# Transcription elongation factor GreAB (PVC group): minibinder notes

Target, transcription elongation factor GreAB from the PVC group (possibly one domain of it): MNKKDVHQRFLEKLSAELESLTIAVKNSIAMATDEAHRAESKYDTFSLETSYLARGQAQRVTELRFALDRLNALSVKDLTRESAIQHGSLVRLESGTGKARTLYFCPGGGGEQVDVDGEEVYIVTFASPLGKAVLGKRLGATVEIKIGHDLQMFRIVDVA

Starting design, a 78-residue minibinder: DDEEDREEKKIFKQLMEELEEVMEEQLEKIAKKGGSPPEEERLKRVFKIFKREFKEVIKQQPDNSDDDDDDDDDFVSV

In silico complex, binder last:
């Protein structure tokens, strides 16, 4: 798995989504403007529905722009296997059940996901419980994280 | 940390400026098509709603609030 490919896949996916969402915002405004004419006999429902739509689109636009800005500011450097986990680390974790997860550490875009070489890769921030647990750790360390009601053990099996 | 907060505020300010530009563009399109004053007023009313909601979302971003890190209930990674 190539870190440059991972980074570029995130940029491409999120940029494409932002472009589509920008168009959707323009279309939503145009459609709501047309429906305002038809909905004049309907009291406050139109304004509430329009606000709800606008809120949802605003939330996603803001998330995407922040994630893209943080990704664009992130230096894509090759780290050694002995490097401490830091911004820009590509990290593979294994759970106690043997399931593996591949994570890309970035200051924004937490929870975003891409597929690279048939494997899912997720962005994690160091503000998250998982990120806080692994920050500064190295290959071979074991960390314990409470996720919901469950206590989970992870081992760091690769760092790049 | 304080430098990242300044960068985030700049990004969100740019977002609001872009939204204003979208509004102006759509108003100009209506005017060029010979749109009526009631149509322009409906667009302005709808756009006020969108602008308000975008501003509220930006205000509620954790990095744009002085005391906000506790508002991140969502674990956004795996």
């Amino acid at each position: 798995m190539n870190k440059k490919d991972v980074h570029q896949r995130f940029l491409e996916k999120l940029s494409a989504e932002l472009e589509s969402l920008t168009i959707a915002v323009k279309n939503s405004i145009a459609m709501a403007t047309d429906e305002a004419h038809r909905a004049e006999s309907k009291y406050d429902t139109f304004s509430l529905e329009t606000s709800y739509l606008a809120r949802g689109q605003a939330q996603r636009v803001t998330e995407l722009r922040f994630a893209l800005d943080r990704l664009n500011a992130l230096s894509v450097k090759d780290l050694t296997r002995e490097s401490a986990i830091q911004h820009g680390s590509l990290v593979r974790l294994e759970s106690g059940t043997g399931k593996a997860r591949t994570l890309y550490f970035c200051p924004g875009g937490g929870g975003e996901q891409v597929d690279v070489d048939g494997e899912e890769v997720y962005i994690v921030t160091f503000a998250s419980p998982l990120g806080k647990a692994v920050l500064g750790k190295r290959l071979g360390a074991t960390v314990e994280i409470k996720i919901g009601h469950d206590l989970q053990m992870f081992r760091i099996v690769d760092v790049a | 940390d304080d430098e990242e907060d300044r960068e985030e505020k700049k990004i969100f300010k740019q977002l609001m400026e872009e939204l204003e530009e979208v509004m102006e563009e759509q108003l100009e399109k209506i005017a060029k098509k010979g749109g009526s004053p009631p149509e322009e007023e409906r667009l302005k009313r709808v756009f006020k709603i969108f602008k308000r909601e975008f501003k509220e979302v930006i205000k509620q971003q954790p990095d744009n609030s002085d005391d906000d890190d506790d508002d991140d209930d969502d674990f956004v990674s795996v």

The structures and the changes in binding described here are all a computational model's predictions; none has been measured.

## The C-terminal tail

The starting design is the first parent sequence. The first mutant carries the substitution V76S, in the loop that ends the binder. V76 has no steady contact with the target. Predicted binding is unchanged, so the parent sequence stays as it is. S76 has no steady contact either. Elsewhere, the binder's E53 gains an H-bond to the target's S51, with no visible benefit. A swap from a greasy to a small polar side chain probably matters little where the target is out of reach.

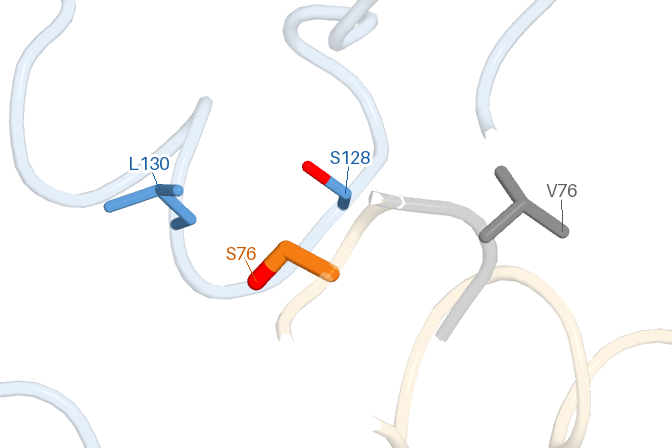
V76S beside the target's S128 and L130, with the old binder laid onto the new pose; the old side chain is gray, the new one orange and the target's residues blue. Here and below, any dashes link polar atoms that lie close in one sampled model; the text goes by what most predictions agree on, which may be fewer bonds.

## Helix 2 at the I29 and F46 patch

The next mutant is E7A+V46K. E7, near the start of the binder's helix 1, makes only slight contact with the target's R70. V46, in the middle of helix 2, sits against I29, A32, T33 and F46 of the target. By the model, this mutant is far less likely to bind, and the parent sequence is kept. No reliable placement on the target comes out of the prediction, so there are no new contacts to read. A likely reason is that lysine brings a positive charge into a mostly greasy patch, but this mutant alone cannot separate V46K from E7A.

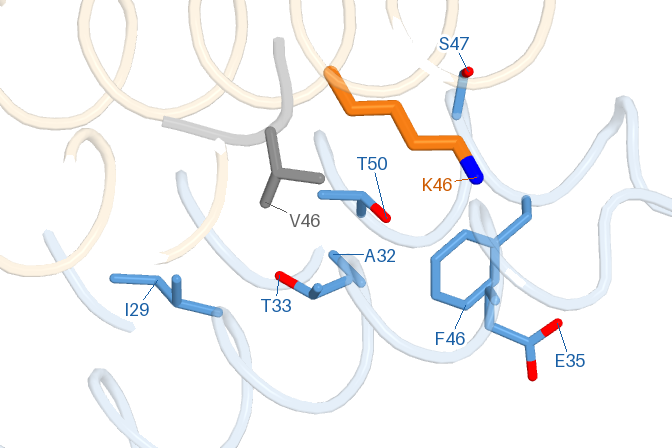
V46K, with the target's I29, A32, T33, E35, F46, S47 and T50.

## Helix 1 at V61 and R65

L15S changes a residue in the middle of helix 1. L15 lies against the target's V61 and R65. Predicted binding is improved, by a plain margin, and L15S is carried forward into a new parent sequence. S15 makes an H-bond to R65 in place of the greasy contact. The whole pose also shifts: the binder's I11 loses its contact with D69, and the binder's K29 comes close to the target's K26, two positive charges near each other. A small polar side chain may suit the charged R65 better than leucine does, though the shift in pose could also be responsible.

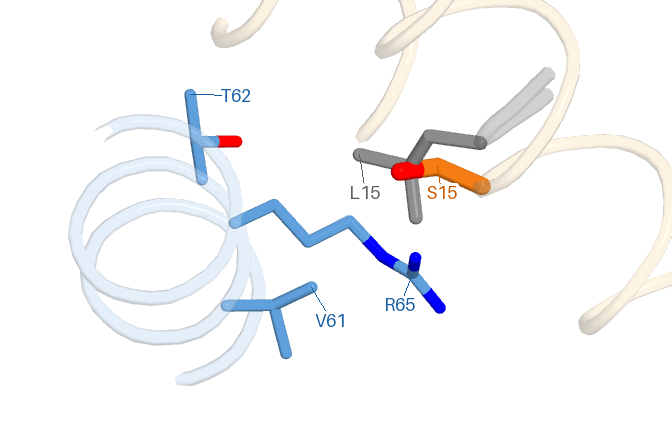
L15S, with the target's V61, T62 and R65.

## Helix 2 from S51 to T33

R52H is made in the parent sequence that now carries S15. R52, on helix 2, has an H-bond to the target's S51. The model puts this mutant level with its parent, which remains in place. H52 has no steady contact with the target, so the H-bond is lost at no visible cost. It probably contributes little to the predicted binding.

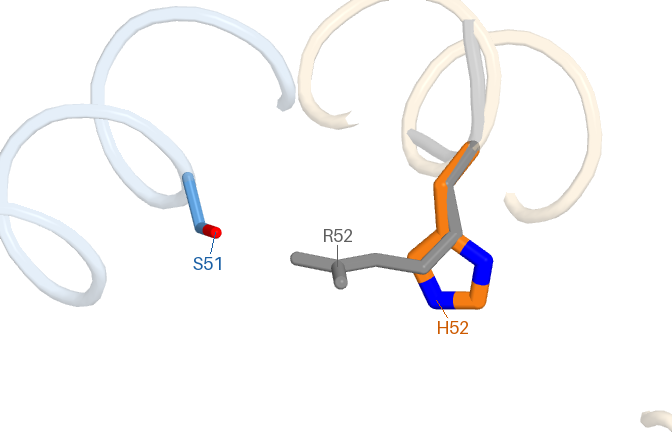
R52H, with the target's S51.

R42Q lies nearer the start of helix 2, where R42 rests against the target's A36 and H37. Predicted binding is reduced, and the substitution is not kept. Q42 still touches the same two residues. Around it, the binder's R45 gains contact with F46, F50 loses S28, and K29 is no longer close to K26. The contacts at position 42 do not explain the drop. Loss of arginine's positive charge is one possible reason.

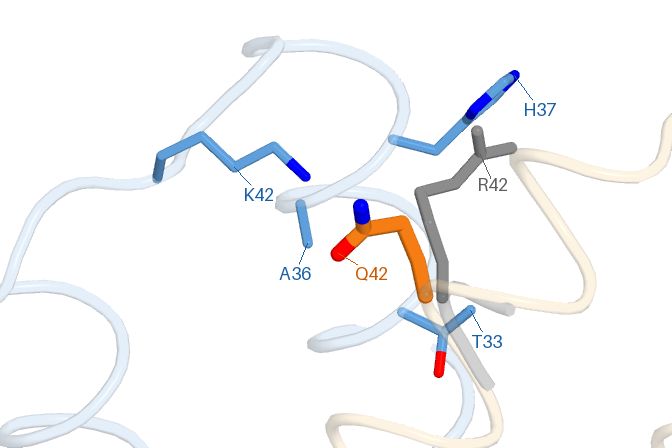
R42Q, with the target's T33, A36, H37 and K42.

The next mutant, E39N+L43A, changes two residues at the same end of helix 2. E39 makes slight contact with the target's T33, and L43 does the same with I29 and T33. This mutant is much less likely to bind, by the model, and the parent sequence stands. The prediction does not settle on a trustworthy pose. Alanine offers much less greasy surface than leucine, which may contribute, but the two substitutions are never tried apart and the original contacts are too slight to account for so large a loss.

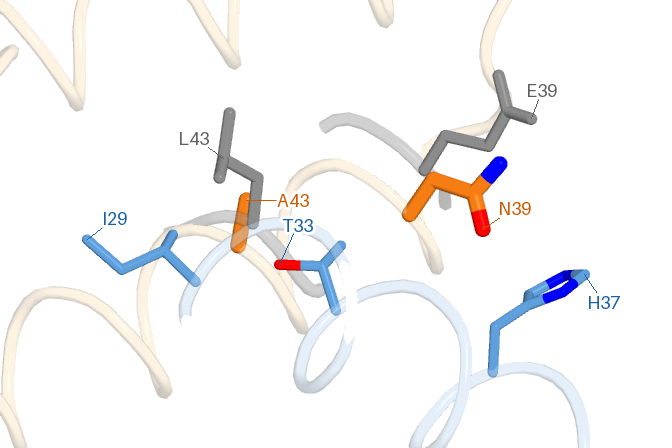
E39N and L43A, with the target's I29, T33 and H37.

## Helix 1 from D69 to V25

E7A+E18I changes two acidic residues on helix 1. In this parent sequence E7 sits close to the target's D69, negative beside negative, while E18 forms a salt bridge with R65. Predicted binding is unchanged, and neither substitution is carried forward. A7 makes only slight contact with R70, and I18 lies against R65 without a salt bridge. Relief of the repulsion at D69 may offset the lost salt bridge, but the pair cannot be split into separate effects.

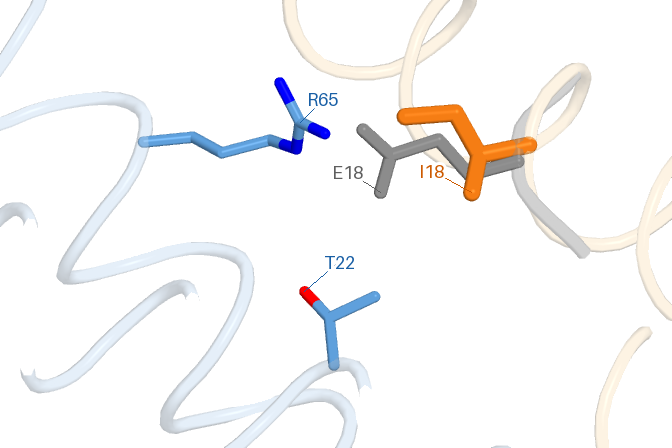
E18I, with the target's T22 and R65.

K29D+F50L spans both helices. K29, towards the end of helix 1, is close to the target's K26, a pairing of like charges. F50, in the middle of helix 2, fills a pocket of contacts with V25, S28, I29, T50 and A54. The model makes this mutant far less likely to bind, so the parent sequence is retained. There is no dependable pose to compare. Leucine is smaller than phenylalanine and lacks its aromatic ring, which may leave that region poorly filled, but K29D is not ruled out as a contributor.

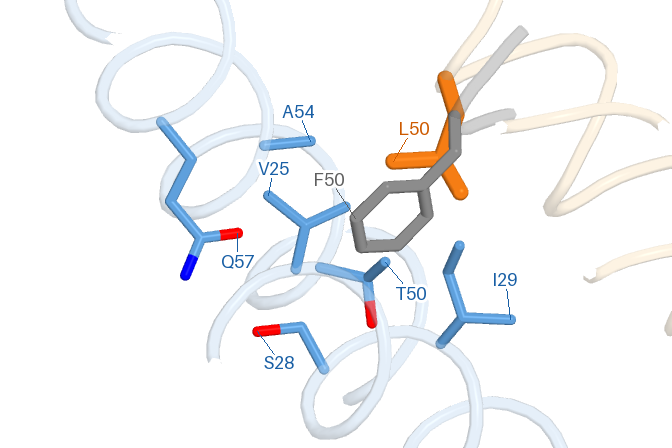
F50L, with the target's V25, S28, I29, T50, A54 and Q57.

L19A is a single substitution on helix 1. L19 only grazes the target's V25 and I29. Even so, predicted binding is greatly reduced, and L19 is kept. The model has no firm placement for the mutant. Alanine is smaller and covers less greasy surface, which probably hurts, though such light contacts in the parent sequence do not explain the scale of the loss.

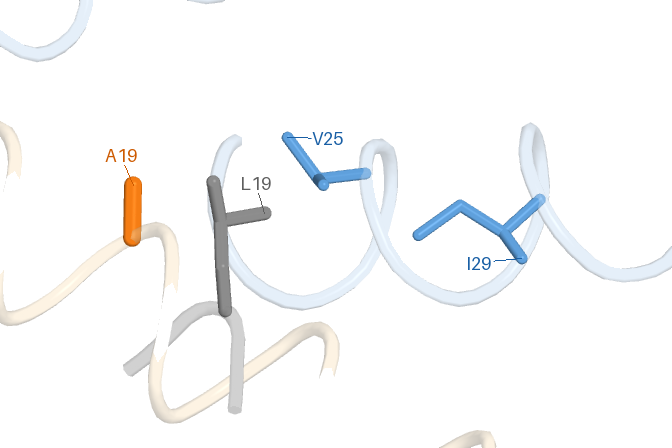
L19A, with the target's V25 and I29.

## Helix 2 around A58, R55 and A36

F54I+I58H falls in the later part of helix 2. F54 is in contact with the target's A58 and V61, and I58 makes slight contact with T62. The outcome is a large fall in predicted binding, and the parent sequence carries on. Again the prediction gives no pose firm enough to interpret. F54I removes an aromatic ring, and I58H puts a more polar side chain where a greasy one was; either or both may be to blame.

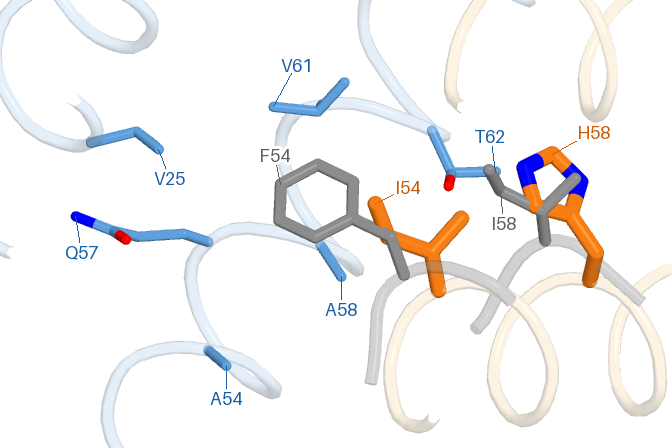
F54I and I58H, with the target's V25, A54, Q57, A58, V61 and T62.

E53Y is the neighbouring position, tried alone. E53 touches the target's S51, A54 and R55, and makes a salt bridge with R55. By the model, the mutant is far less likely to bind, and E53 stays. No confident arrangement of the complex is predicted. Tyrosine is bulkier and has no negative charge to pair with R55, a likely reason for the loss.

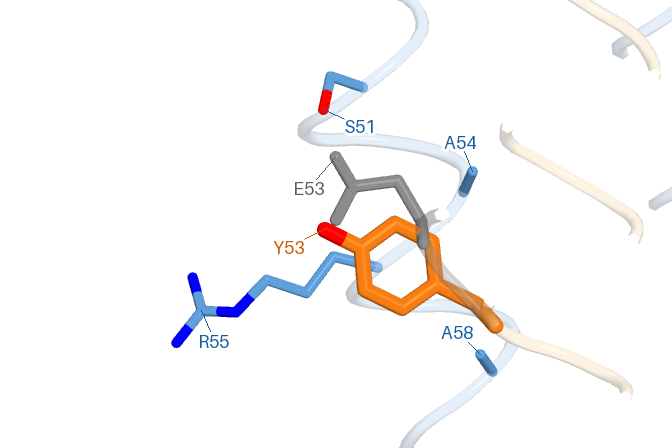
E53Y, with the target's S51, A54, R55 and A58.

R45V is placed earlier on helix 2, where R45 has slight contact with the target's A36 and Y43. The substitution leaves predicted binding where it was, and the parent sequence does not change. V45 has no steady contact with the target. Since R45 was hardly engaged to begin with, there is probably little to lose.

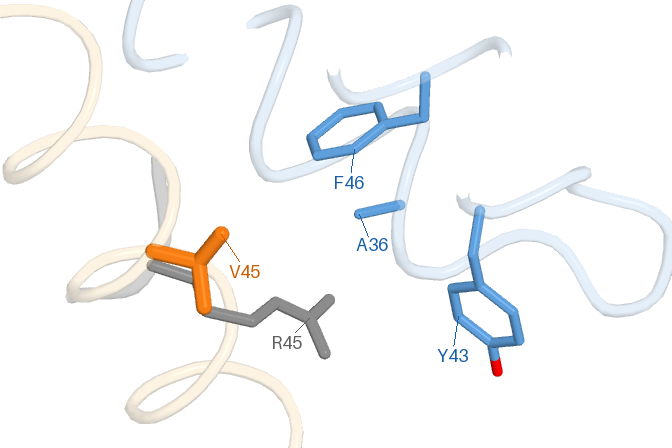
R45V, with the target's A36, Y43 and F46.

E56Y is on the last stretch of helix 2. E56 has no steady contact with the target in this parent sequence. The model sees no real change in binding, and the substitution is not carried forward. Y56 does reach R55, but the pose shifts and the binder's K29 moves away from K26. An added contact with R55 seems to bring no net gain.

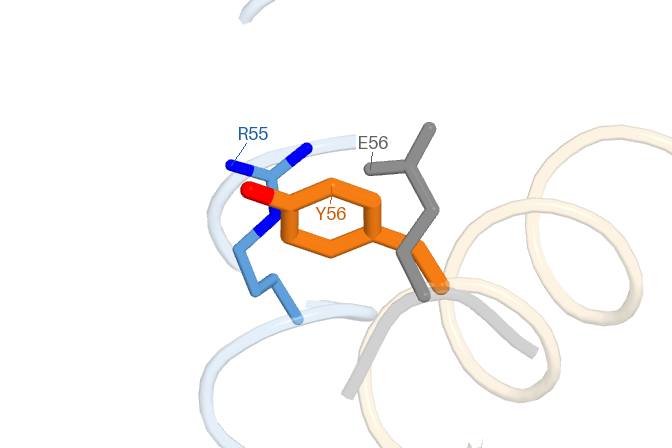
E56Y, with the target's R55.

## Helix 1 at D69 and helix 2 at I29

E7V+F50Y returns to two positions already seen. E7 sits close to the target's D69, like charge to like charge, and F50 is in contact with V25, S28, I29, T50 and A54. Predicted binding is improved by a large margin, and both substitutions join S15 in a new parent sequence. V7 now rests against F66 and D69. Y50 keeps V25, I29 and A54 and adds an H-bond to Q57.

The pose shifts as well. On the binder, V22 gains I29, Q26 gains A30, and R42 exchanges H37 for T33, while K29 is no longer close to K26. The likely reason is that V7 removes a repulsion while Y50 keeps an aromatic ring and adds a polar contact, but the two substitutions are not tested separately.

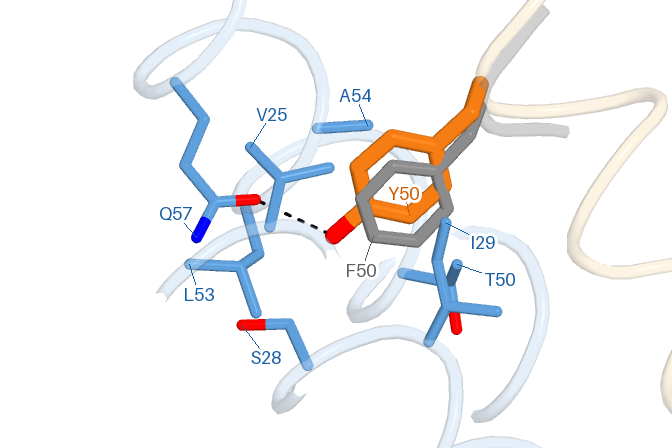
F50Y, with the target's V25, S28, I29, T50, L53, A54 and Q57.

## The last residue and the start of helix 2

V78N changes the binder's final residue. In the starting design, V78 touches the target's R101 and its backbone makes an H-bond to it, but in the current parent sequence it has no steady contact. Predicted binding is unchanged, and the parent sequence is kept. N78 has no steady contact either, so the polar side chain probably has nothing to act on.

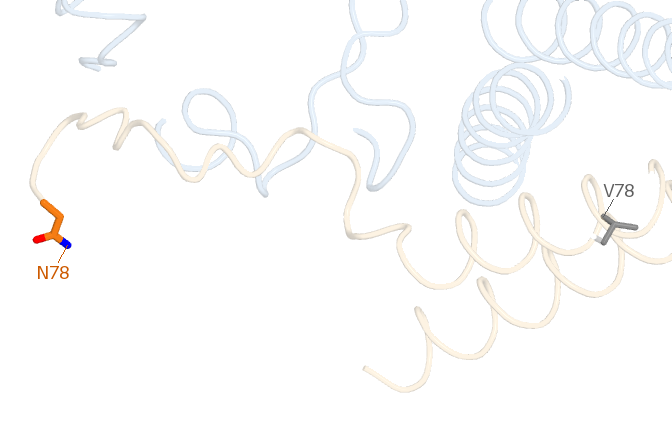
V78N, with the old binder laid onto the new pose and no target residue close enough to be drawn.

P38I is at the start of helix 2, where P38 has no steady contact with the target. This mutant is neither more nor less likely to bind, by the model, and P38 remains. I38 touches E35. S15 gains an H-bond to R65 and E39 gains contacts with T33 and D34, but R42 loses its H-bond to the backbone of T33 and V57 loses R55. These gains and losses may roughly cancel.

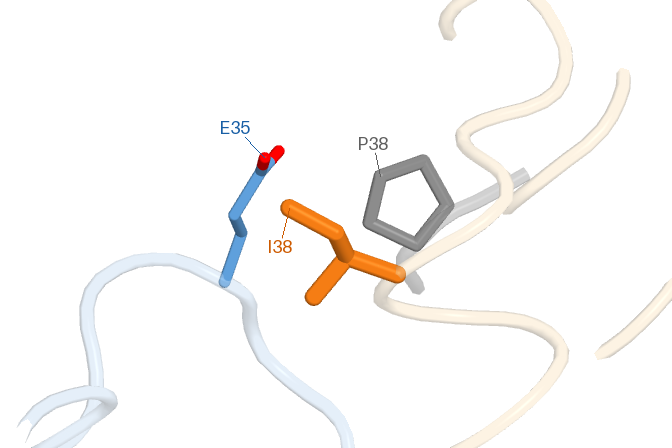
P38I, with the target's E35.

## The final design

The best design by prediction carries L15S, E7V and F50Y, and is much more likely to bind than the starting design, by the model: DDEEDRVEKKIFKQSMEELEEVMEEQLEKIAKKGGSPPEEERLKRVFKIYKREFKEVIKQQPDNSDDDDDDDDDFVSV

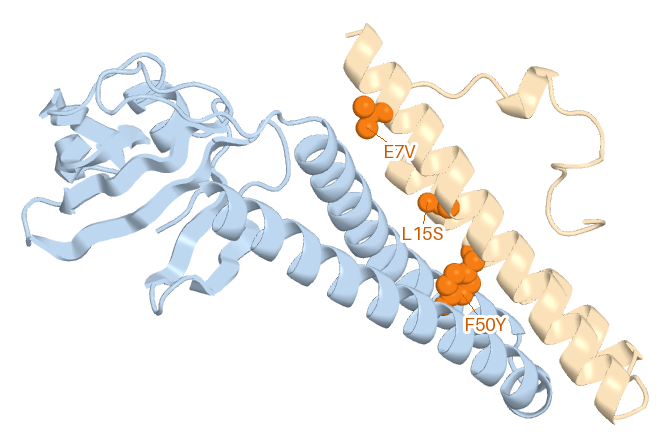
The whole final complex, with the target pale blue, the binder pale orange and the side chains that differ from the start as orange spheres.

## What this target wants from a binder

The predictions favor two helices that pair greasy contacts with well-placed charges. On helix 2, position 50 appears to want a large aromatic side chain: tyrosine is in the best design, while leucine appears in a mutant that fares far worse, though each came with another substitution. Position 46 favors a greasy residue against I29, A32 and F46. Lysine there is the likely culprit in its mutant, because E7A is also present in another mutant that holds level.

Glutamate at 53, facing R55, and arginine at 42, near T33 and A36, are each supported by a single substitution that lowers predicted binding. F54 and I58 are best kept greasy, as are L19 on helix 1 and L43, although only L19A is tested alone.

On helix 1, position 7 faces F66 and D69, so a greasy side chain looks a better choice than an acidic one. Serine at 15 is favored over leucine, but its H-bond to R65 is not a steady feature of the later models, so the reason remains uncertain.

Not every contact is worth defending. The H-bond from R52 to S51 can go without a predicted cost, and positions 38, 45, 56, 76 and 78 each tolerate the one change tried. What to avoid is a charge in the greasy patch, a smaller residue at 19, the loss of glutamate at 53, and negative charge beside D69.